# Side-chain swaps in an antibody Fv modelled against ribosomal protein S15

An arginine, met by an aspartate from each antibody chain, stood out in the modelled binding site on 30S ribosomal protein S15 of Candidatus Legionella polyplacis. The surrounding surface was mostly helical and mixed hydrophobic with polar side chains.

Target sequence: MSNDSYIVKENINYDTGSVDVQISLMTSRIKYLTDHFKNNRNDFHSKLGLKKLVNKRKKLLKYLKRTNIDKYKEIIDNLNLRDSY

Starting Fv: VH: QVQLQQSGPELVRPGASVKISCKASGYNFTSYLMNWVKQRPGQGLEWIGWIYPLSGVTKYNEKFKGKATLTVDKSSSTAFMQLSSLTSEDSAVYFCATGFDLDLSYWGQGTTVTVSS VL: DIVMTQAAFSNPVTLGTSASISCRSSKSIVDSFGFTYLYWYLQRPGQSPQLLIYRVSNRASGVPDRFSGSGSGTDFALRISRVEAEDVGVYYCGQSLNGLFTFGTGTKLELK

Predicted complex (target, then binder):
Amino acid sequence: MSNDSYIVKENINYDTGSVDVQISLMTSRIKYLTDHFKNNRNDFHSKLGLKKLVNKRKKLLKYLKRTNIDKYKEIIDNLNLRDSY
Amino acid sequence: QVQLQQSGPELVRPGASVKISCKASGYNFTSYLMNWVKQRPGQGLEWIGWIYPLSGVTKYNEKFKGKATLTVDKSSSTAFMQLSSLTSEDSAVYFCATGFDLDLSYWGQGTTVTVSS
Amino acid sequence: DIVMTQAAFSNPVTLGTSASISCRSSKSIVDSFGFTYLYWYLQRPGQSPQLLIYRVSNRASGVPDRFSGSGSGTDFALRISRVEAEDVGVYYCGQSLNGLFTFGTGTKLELK
Repeated sequence: MSNDSYIVKENINYDTGSVDVQISLMTSRIKYLTDHFKNNRNDFHSKLGLKKLVNKRKKLLKYLKRTNIDKYKEIIDNLNLRDSY
Repeated sequence: QVQLQQSGPELVRPGASVKISCKASGYNFTSYLMNWVKQRPGQGLEWIGWIYPLSGVTKYNEKFKGKATLTVDKSSSTAFMQLSSLTSEDSAVYFCATGFDLDLSYWGQGTTVTVSS
Repeated sequence: DIVMTQAAFSNPVTLGTSASISCRSSKSIVDSFGFTYLYWYLQRPGQSPQLLIYRVSNRASGVPDRFSGSGSGTDFALRISRVEAEDVGVYYCGQSLNGLFTFGTGTKLELK
């Protein structure tokens, strides 16, 4: 509880969907934006959004690994992510 | 090629329940939200809710809490919506729809539910 | 709830001319990452809805380039250049901020 204060703030700031759904949505968006940048170099707003998304997903994955290792492994496998969080 | 194939039309009595299905193919079923959308005759689109098939987590439009229940069968890549305590207001076409980023890129053909009074 | 407002009818258009359909959201639909969750769908008579435009201005796969989306803040538009007979139908704007979807009531495109 004490080391989760910033995560509690983040949960207050957005829809209360579960952490695994948020990670899935962020992963889909990251994949889309990564492909978009290969073909559309001038979209600077999307580049900033992509960096924010990657950082936020990293935080959520670290949180999930710490709090529910079985769900973490399940989502990593489902989304084809490296287990490096 | 992504396809969403829905179950056939339903004719039901008031007060009964009905369960309609949406079989997905051509993509990783557990990676994307499955949405359900209602359209009454001559009316617009109304979002019911989504389910995340990997974990079964759901989100509902408040209007449909207690009316709709969303489930999945991961092994058959099939999503289900159960409608309970049917009234004439539930007579509509119901669509399943999915997309990769909170969009609705792919739609089923629709399932007509008719509640006879 | 975020209410999406559309007029029920566009002005009737002649084949080959342009049409514009407006949509207004009751609140900002921009998330904390800077993405605007505004979408356009076409439902032709007797068919399922079809995604045309995602995130304001991006055409979905297979959508002709005569369809374009624009807007910012709370005011959005879909433009159809060189309207064809197959463009007849009802156009819905929609938003999905925070995983909560709402649709406009639809704008019917009619030919003269």

All structures and binding effects described here were predicted computationally, and none was measured in a laboratory. Antibody residues carry the prefix HC (heavy chain) or LC (light chain), and unprefixed residues belong to the target. Numbering is sequential along each chain and follows no antibody scheme. Each variant was made from, and compared with, the best design so far, called the parent.

(1) HC p.Phe100Leu, in CDR-H3, was predicted to be neutral and was not kept. Leucine preserved the backbone hydrogen bond to Ser28 but gave up the ring's packing against Tyr32, suggesting that this aromatic contact contributed little.

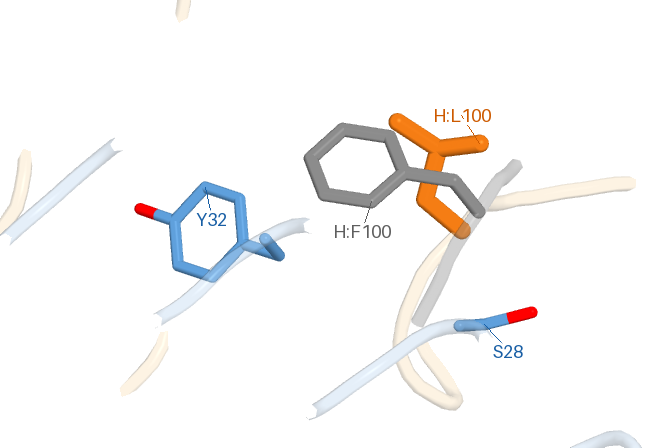
HC p.Phe100Leu beside Ser28 and Tyr32, with the old side chain gray, the new one orange and target residues blue. Here and below, any dashes link polar atoms that lie close in one sampled model; the text follows the consensus of the predictions, so the two can differ.

(2) HC p.Tyr52Glu, in CDR-H2, was predicted to weaken binding greatly. Tyrosine had lain against Asp20, Val21 and Ser24 and hydrogen-bonded to Ser24. The variant could not be placed reliably on the target, but removing a ring and bringing negative charge near Asp20 were plausible causes.

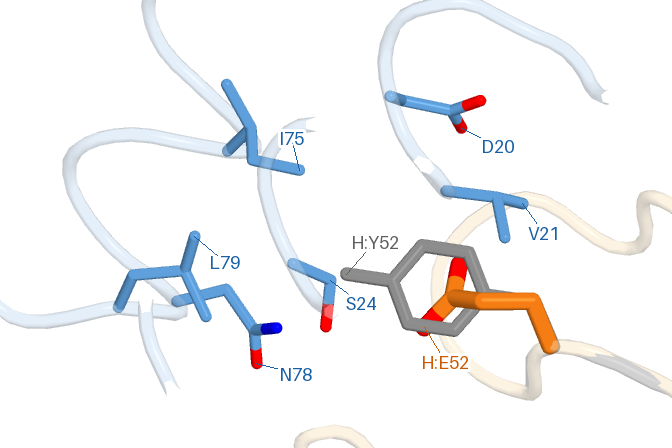
HC p.Tyr52Glu overlaid on the parent's pose, near Asp20, Val21 and Ser24.

(3) HC p.Tyr52Leu ranked lower than the parent, which remained the starting design. Again the binding geometry was uncertain. Because leucine is uncharged, the result suggested that hydrophobicity alone could not replace tyrosine's flat ring and hydroxyl.

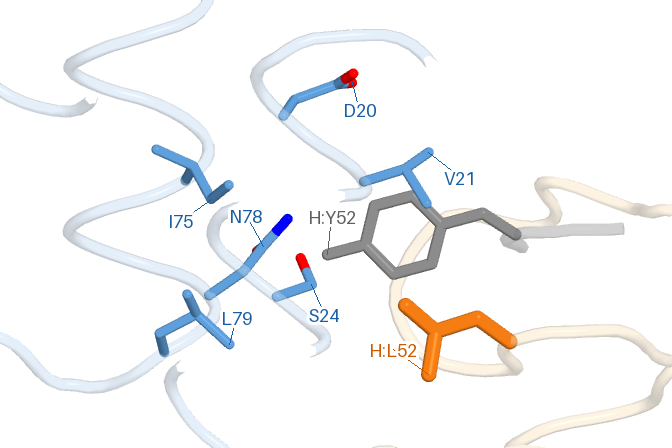
HC p.Tyr52Leu with Asp20, Val21, Ser24 and Ile75.

(4) LC p.Phe35Thr, in CDR-L1, scored about level with the parent and was not adopted. Packing against Arg29, Leu33, Gly49 and Leu53 gave way to a hydrogen bond with Arg29, and the antibody shifted. HC Thr30 and HC Ser31 lost their hydrogen bonds, while HC Tyr32 reached target Tyr32 and Asp35, and HC Tyr52 reached Thr27. These changes may have offset one another.

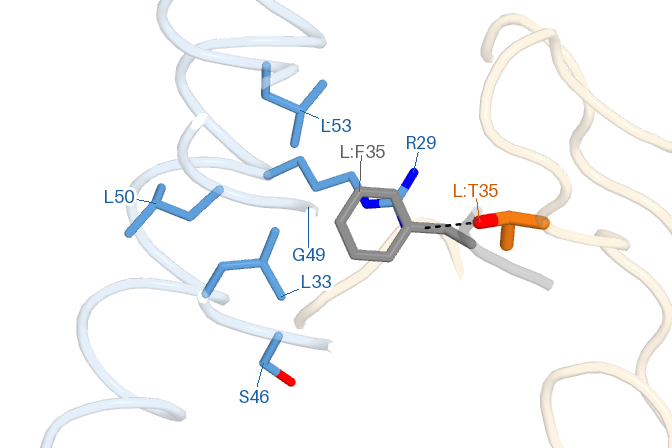
LC p.Phe35Thr facing Arg29, Leu33, Gly49 and Leu53.

(5) HC p.Ser31Ile, in CDR-H1, was predicted to strengthen binding, and this variant became the parent. Isoleucine retained serine's backbone hydrogen bond to Ser24 and added packing against Asn78 and Leu79. The extra buried nonpolar surface probably outweighed the loss of the backbone bond from HC Thr30 to Asn78.

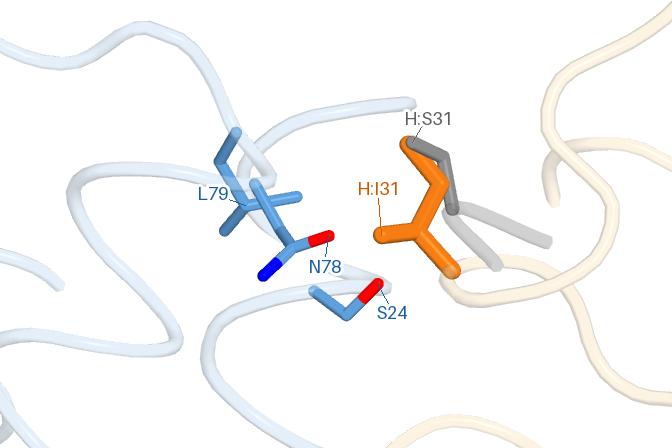
HC p.Ser31Ile alongside Ser24, Asn78 and Leu79.

(6) HC p.Phe100Pro gave a predicted gain and was carried forward. Proline, which lacks an amide hydrogen, only grazed Ser28, where phenylalanine had made a backbone hydrogen bond. The backbone of neighboring HC Asp101 bonded to Ser28 instead, and HC Thr30 recovered its backbone bond to Asn78, although HC Tyr52 lost its bond to Ser24. Since leucine had been neutral here, the benefit may have come from proline's shaping of the loop.

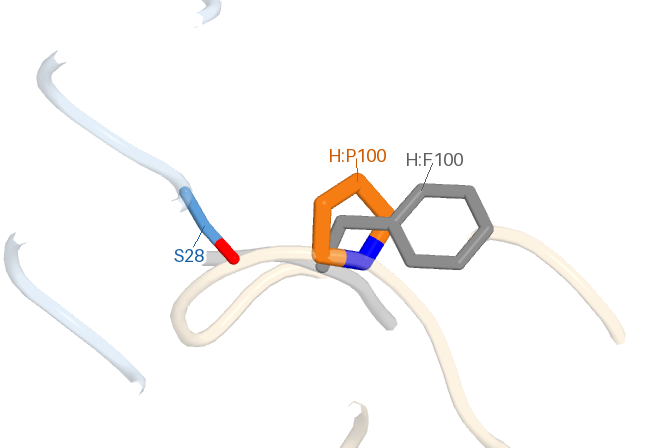
HC p.Phe100Pro next to Ser28.

(7) HC p.Leu54Trp, in CDR-H2, scored below the new parent. Leucine had fitted against Glu74, Ile75 and Asn78, whereas tryptophan missed Ile75. The HC Thr30 backbone bond to Asn78 and the HC Ser55 bond to Asp20 were among the other losses. Despite some new contacts elsewhere, the broad indole appeared to suit this helical surface less well.

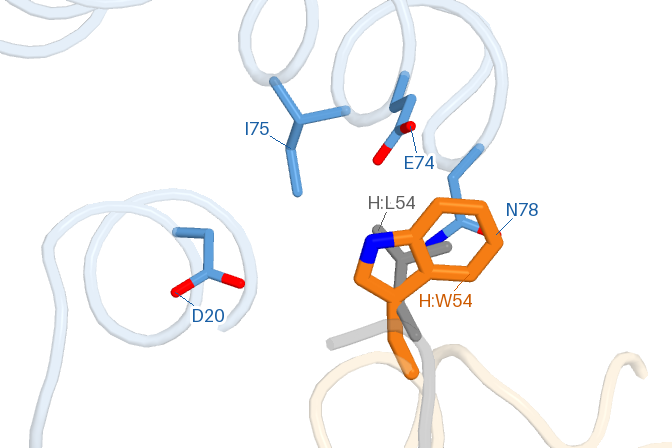
HC p.Leu54Trp with Asp20, Glu74, Ile75 and Asn78.

(8) LC p.Phe35Met was predicted to be neutral, leaving the parent unchanged. Methionine lay against Arg29 and Tyr32, where phenylalanine had contacted Leu33 and Leu53. LC Phe33 gained contact with Arg29 as HC Asp101 lost its salt bridge there. As with threonine, the interface seemed to absorb the swap by rearranging.

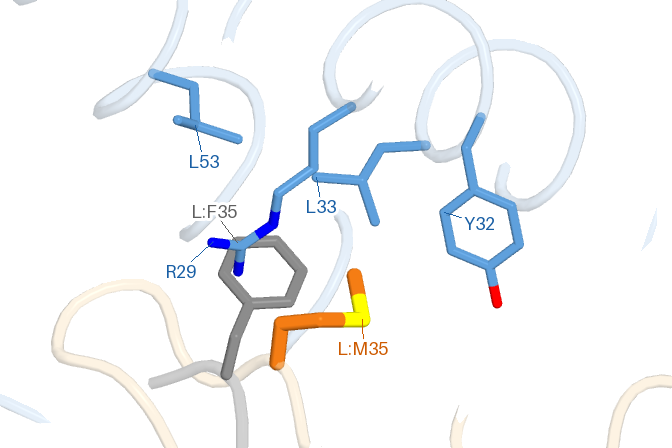
LC p.Phe35Met among Arg29, Tyr32, Leu33 and Leu53.

(9) HC p.Leu54Tyr produced a large predicted loss. Tyrosine retained packing against Asn78 but not Glu74 or Ile75. HC Thr30 again lost its backbone bond, while HC Tyr52 regained its bond to Ser24. Both aromatic replacements had forfeited Ile75, and the smaller fared worse, so shape probably mattered more than bulk.

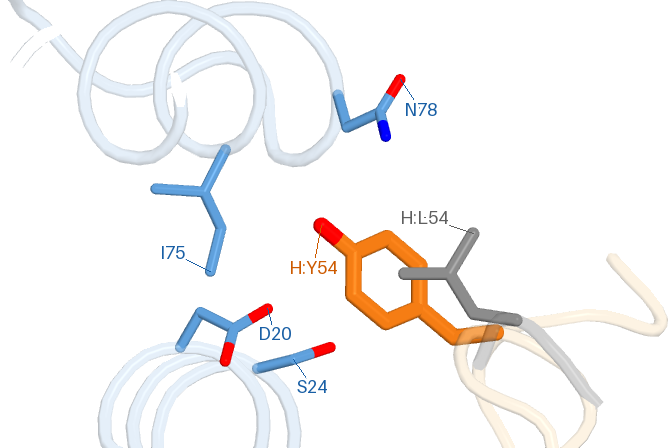
HC p.Leu54Tyr near Ile75 and Asn78, with the parent overlaid on the variant's pose.

(10) HC p.Tyr52Trp ranked far lower than the parent. Tyrosine had been seated among Asp20, Val21, Ser24 and Ile75, and no dependable model of the complex emerged with tryptophan. Together with the glutamate and leucine results, this suggested a close fit to tyrosine that a larger aromatic could not reproduce.

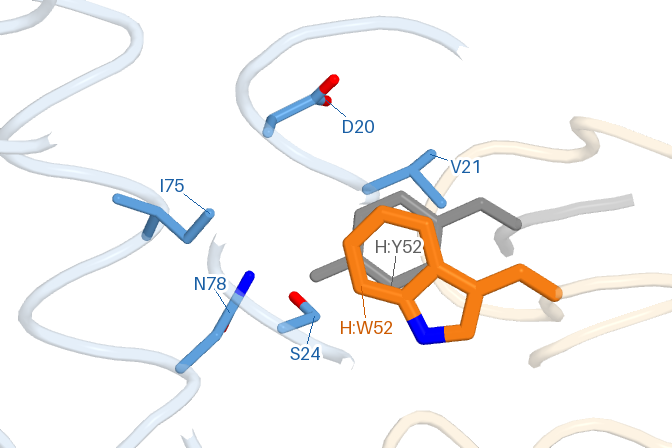
HC p.Tyr52Trp among Asp20, Val21, Ser24 and Ile75.

(11) HC p.Ser55Lys, in CDR-H2, was predicted to be strongly deleterious. Lysine replaced serine's hydrogen bond to Asp20 with a salt bridge and touched Val21, but the antibody moved. HC Thr30 lost its bonds to Asn78, and HC Ile31 its bond to Ser24. Accommodating the long side chain apparently cost more than the charge pair returned.

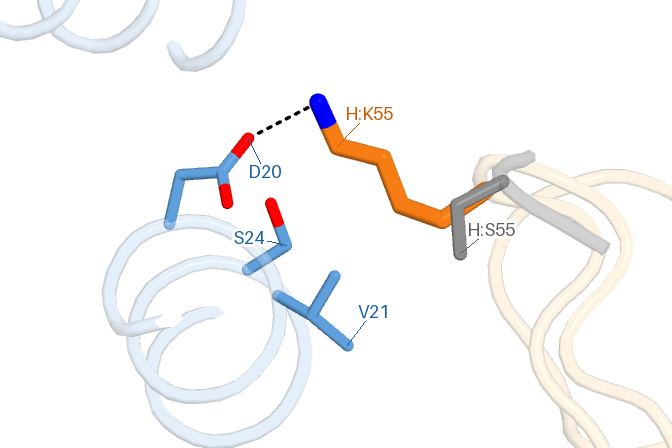
HC p.Ser55Lys near Asp20, Val21 and Ser24, with the parent overlaid on the variant's pose.

(12) LC p.Tyr37Asp, in CDR-L1, ranked higher and supplied the next parent. Tyrosine had hydrogen-bonded to Arg29; aspartate formed a salt bridge with it and a hydrogen bond to Asn13. Elsewhere, HC Tyr52 bonded to Asn78, and HC Pro100 and HC Asp103 gained contacts with Tyr32 as LC Asn58 lost its bond there. A short carboxylate probably suited this spot because it could serve both the arginine and the nearby amide.

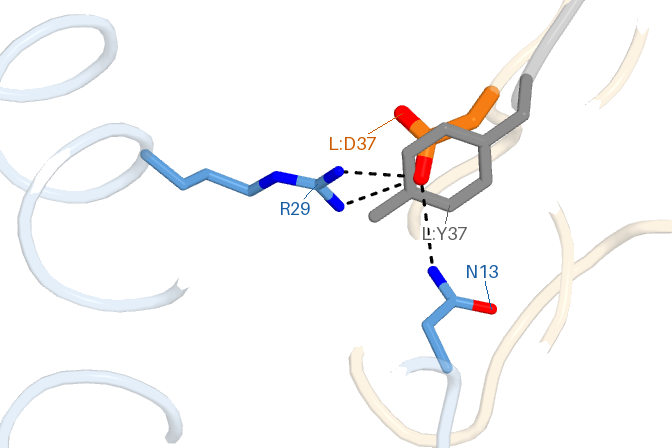
LC p.Tyr37Asp with Asn13 and Arg29.

(13) LC p.Asp37Phe was predicted to weaken binding, so aspartate stayed. Phenylalanine rested against Arg29 but could form neither the salt bridge nor the bond to Asn13, and HC Pro100 and HC Asp103 lost contact with Tyr32. This supported the inference that polar pairing mattered more than packing here.

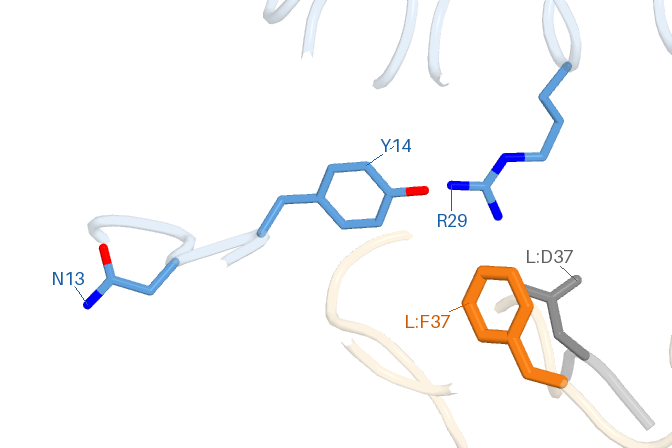
LC p.Asp37Phe beside Asn13, Tyr14 and Arg29.

(14) LC p.Gly99Ala, in CDR-L3, left predicted binding about the same and was not retained. Glycine's main-chain hydrogen bond with the Asn13 backbone disappeared, and alanine made no consistent contact. Either that bond was worth little, or new packing of HC Asp101 against Tyr32 compensated.

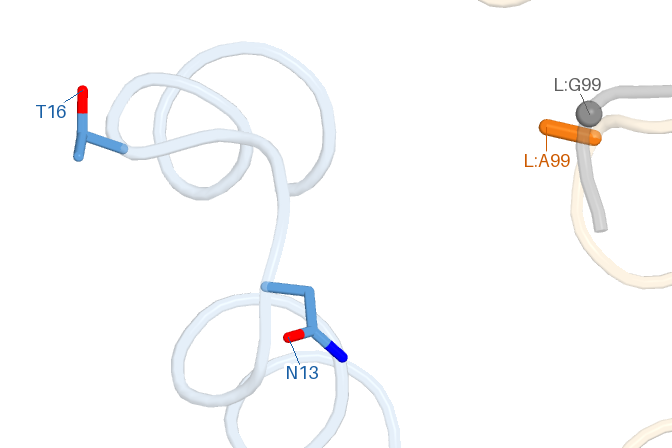
LC p.Gly99Ala near Asn13 and Thr16.

(15) HC p.Leu33Trp, in CDR-H1, scored far below the parent. Tryptophan kept leucine's contact with Leu25 and extended to Val21 and Ser24. However, the bonds from HC Thr30 to Asn78 and from HC Ile31 to Ser24 were lost. The bulky ring may have displaced its own loop, at a cost that hydrogen bonds regained elsewhere did not cover.

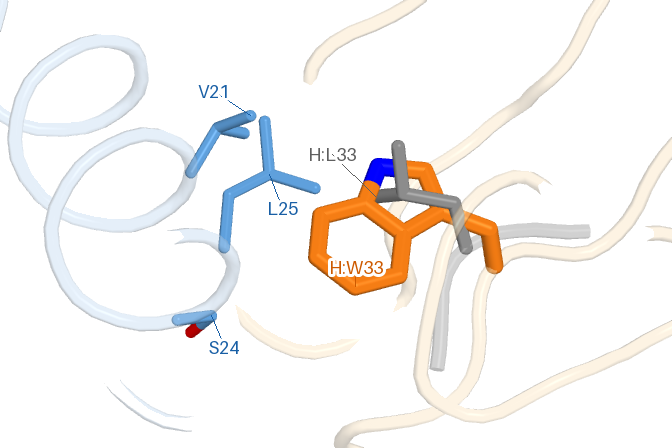
HC p.Leu33Trp facing Val21, Ser24 and Leu25.

(16) HC p.Asp101Phe, in CDR-H3, ranked about equal to the parent and was not kept. The backbone bond to Ser28 and packing against Arg29 persisted, while the salt bridge was exchanged for contacts with Tyr14 and Leu25. Nonpolar packing plausibly balanced the lost charge pair, particularly with LC Asp31 and LC Asp37 still available to Arg29.

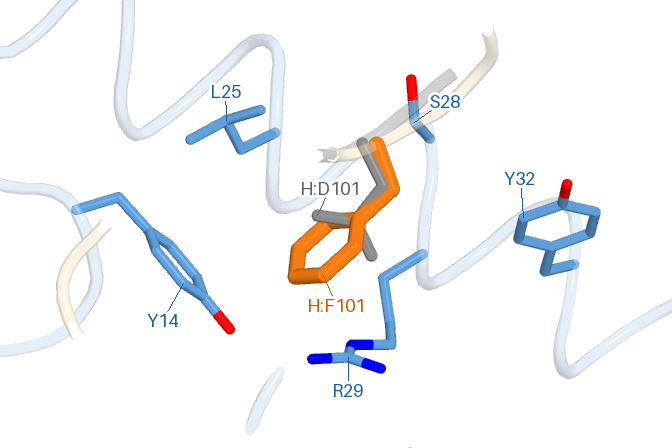
HC p.Asp101Phe among Tyr14, Leu25, Ser28 and Arg29.

(17) HC p.Leu102Asp, also in CDR-H3, brought a large predicted loss. Leucine had packed against Leu25, which aspartate scarcely reached. HC Tyr52 exchanged its contacts with Ile75 and Asn78 for a bond to Ser24, and HC Thr30 lost its backbone bond. Placing a carboxylate beside a hydrophobic side chain was probably costly.

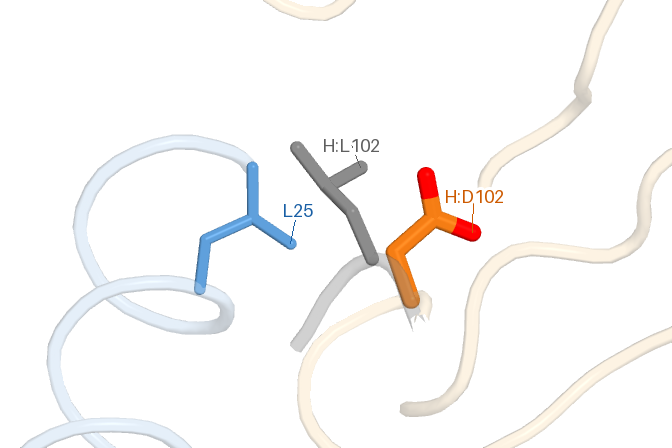
HC p.Leu102Asp next to Leu25.

The best design overall was variant 12, which combined HC p.Ser31Ile, HC p.Phe100Pro and LC p.Tyr37Asp. It ranked far higher than the starting Fv, and its interface was predicted with confidence.

Final Fv: VH: QVQLQQSGPELVRPGASVKISCKASGYNFTIYLMNWVKQRPGQGLEWIGWIYPLSGVTKYNEKFKGKATLTVDKSSSTAFMQLSSLTSEDSAVYFCATGPDLDLSYWGQGTTVTVSS VL: DIVMTQAAFSNPVTLGTSASISCRSSKSIVDSFGFTDLYWYLQRPGQSPQLLIYRVSNRASGVPDRFSGSGSGTDFALRISRVEAEDVGVYYCGQSLNGLFTFGTGTKLELK

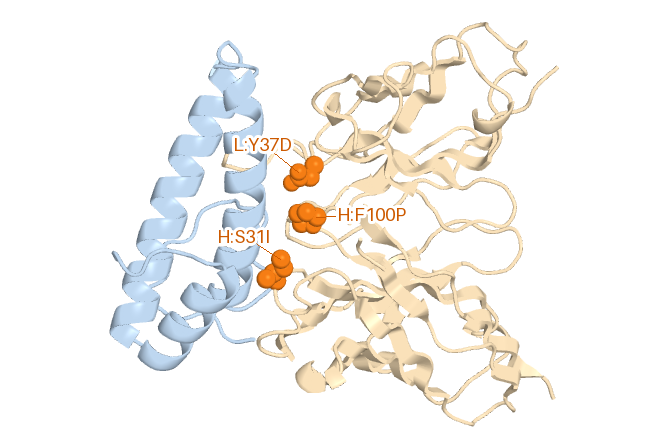
The final complex, with the target pale blue, the antibody pale orange and side chains that differ from the start as orange spheres.

Overall, the predictions favored closely fitted heavy-chain packing on the target's helices: isoleucine at HC 31 against Asn78 and Leu79, tyrosine at HC 52 beside Val21 and Ser24, leucine at HC 54 against Ile75, and leucines at HC 33 and HC 102 against Leu25. They also favored a small hydrogen-bonding residue at HC 55 for Asp20, proline at HC 100, and aspartate at LC 37 to link Arg29 and Asn13. LC 35, LC 99 and HC 101 tolerated the swaps tried without benefiting from them.

The predictions disfavored replacing HC Tyr52, placing large rings at HC 33 or HC 54, and introducing lysine at HC 55, aspartate at HC 102 or phenylalanine at LC 37. An added local contact was not enough when it came with the broader loss of CDR-H1 hydrogen bonds to both Ser24 and Asn78.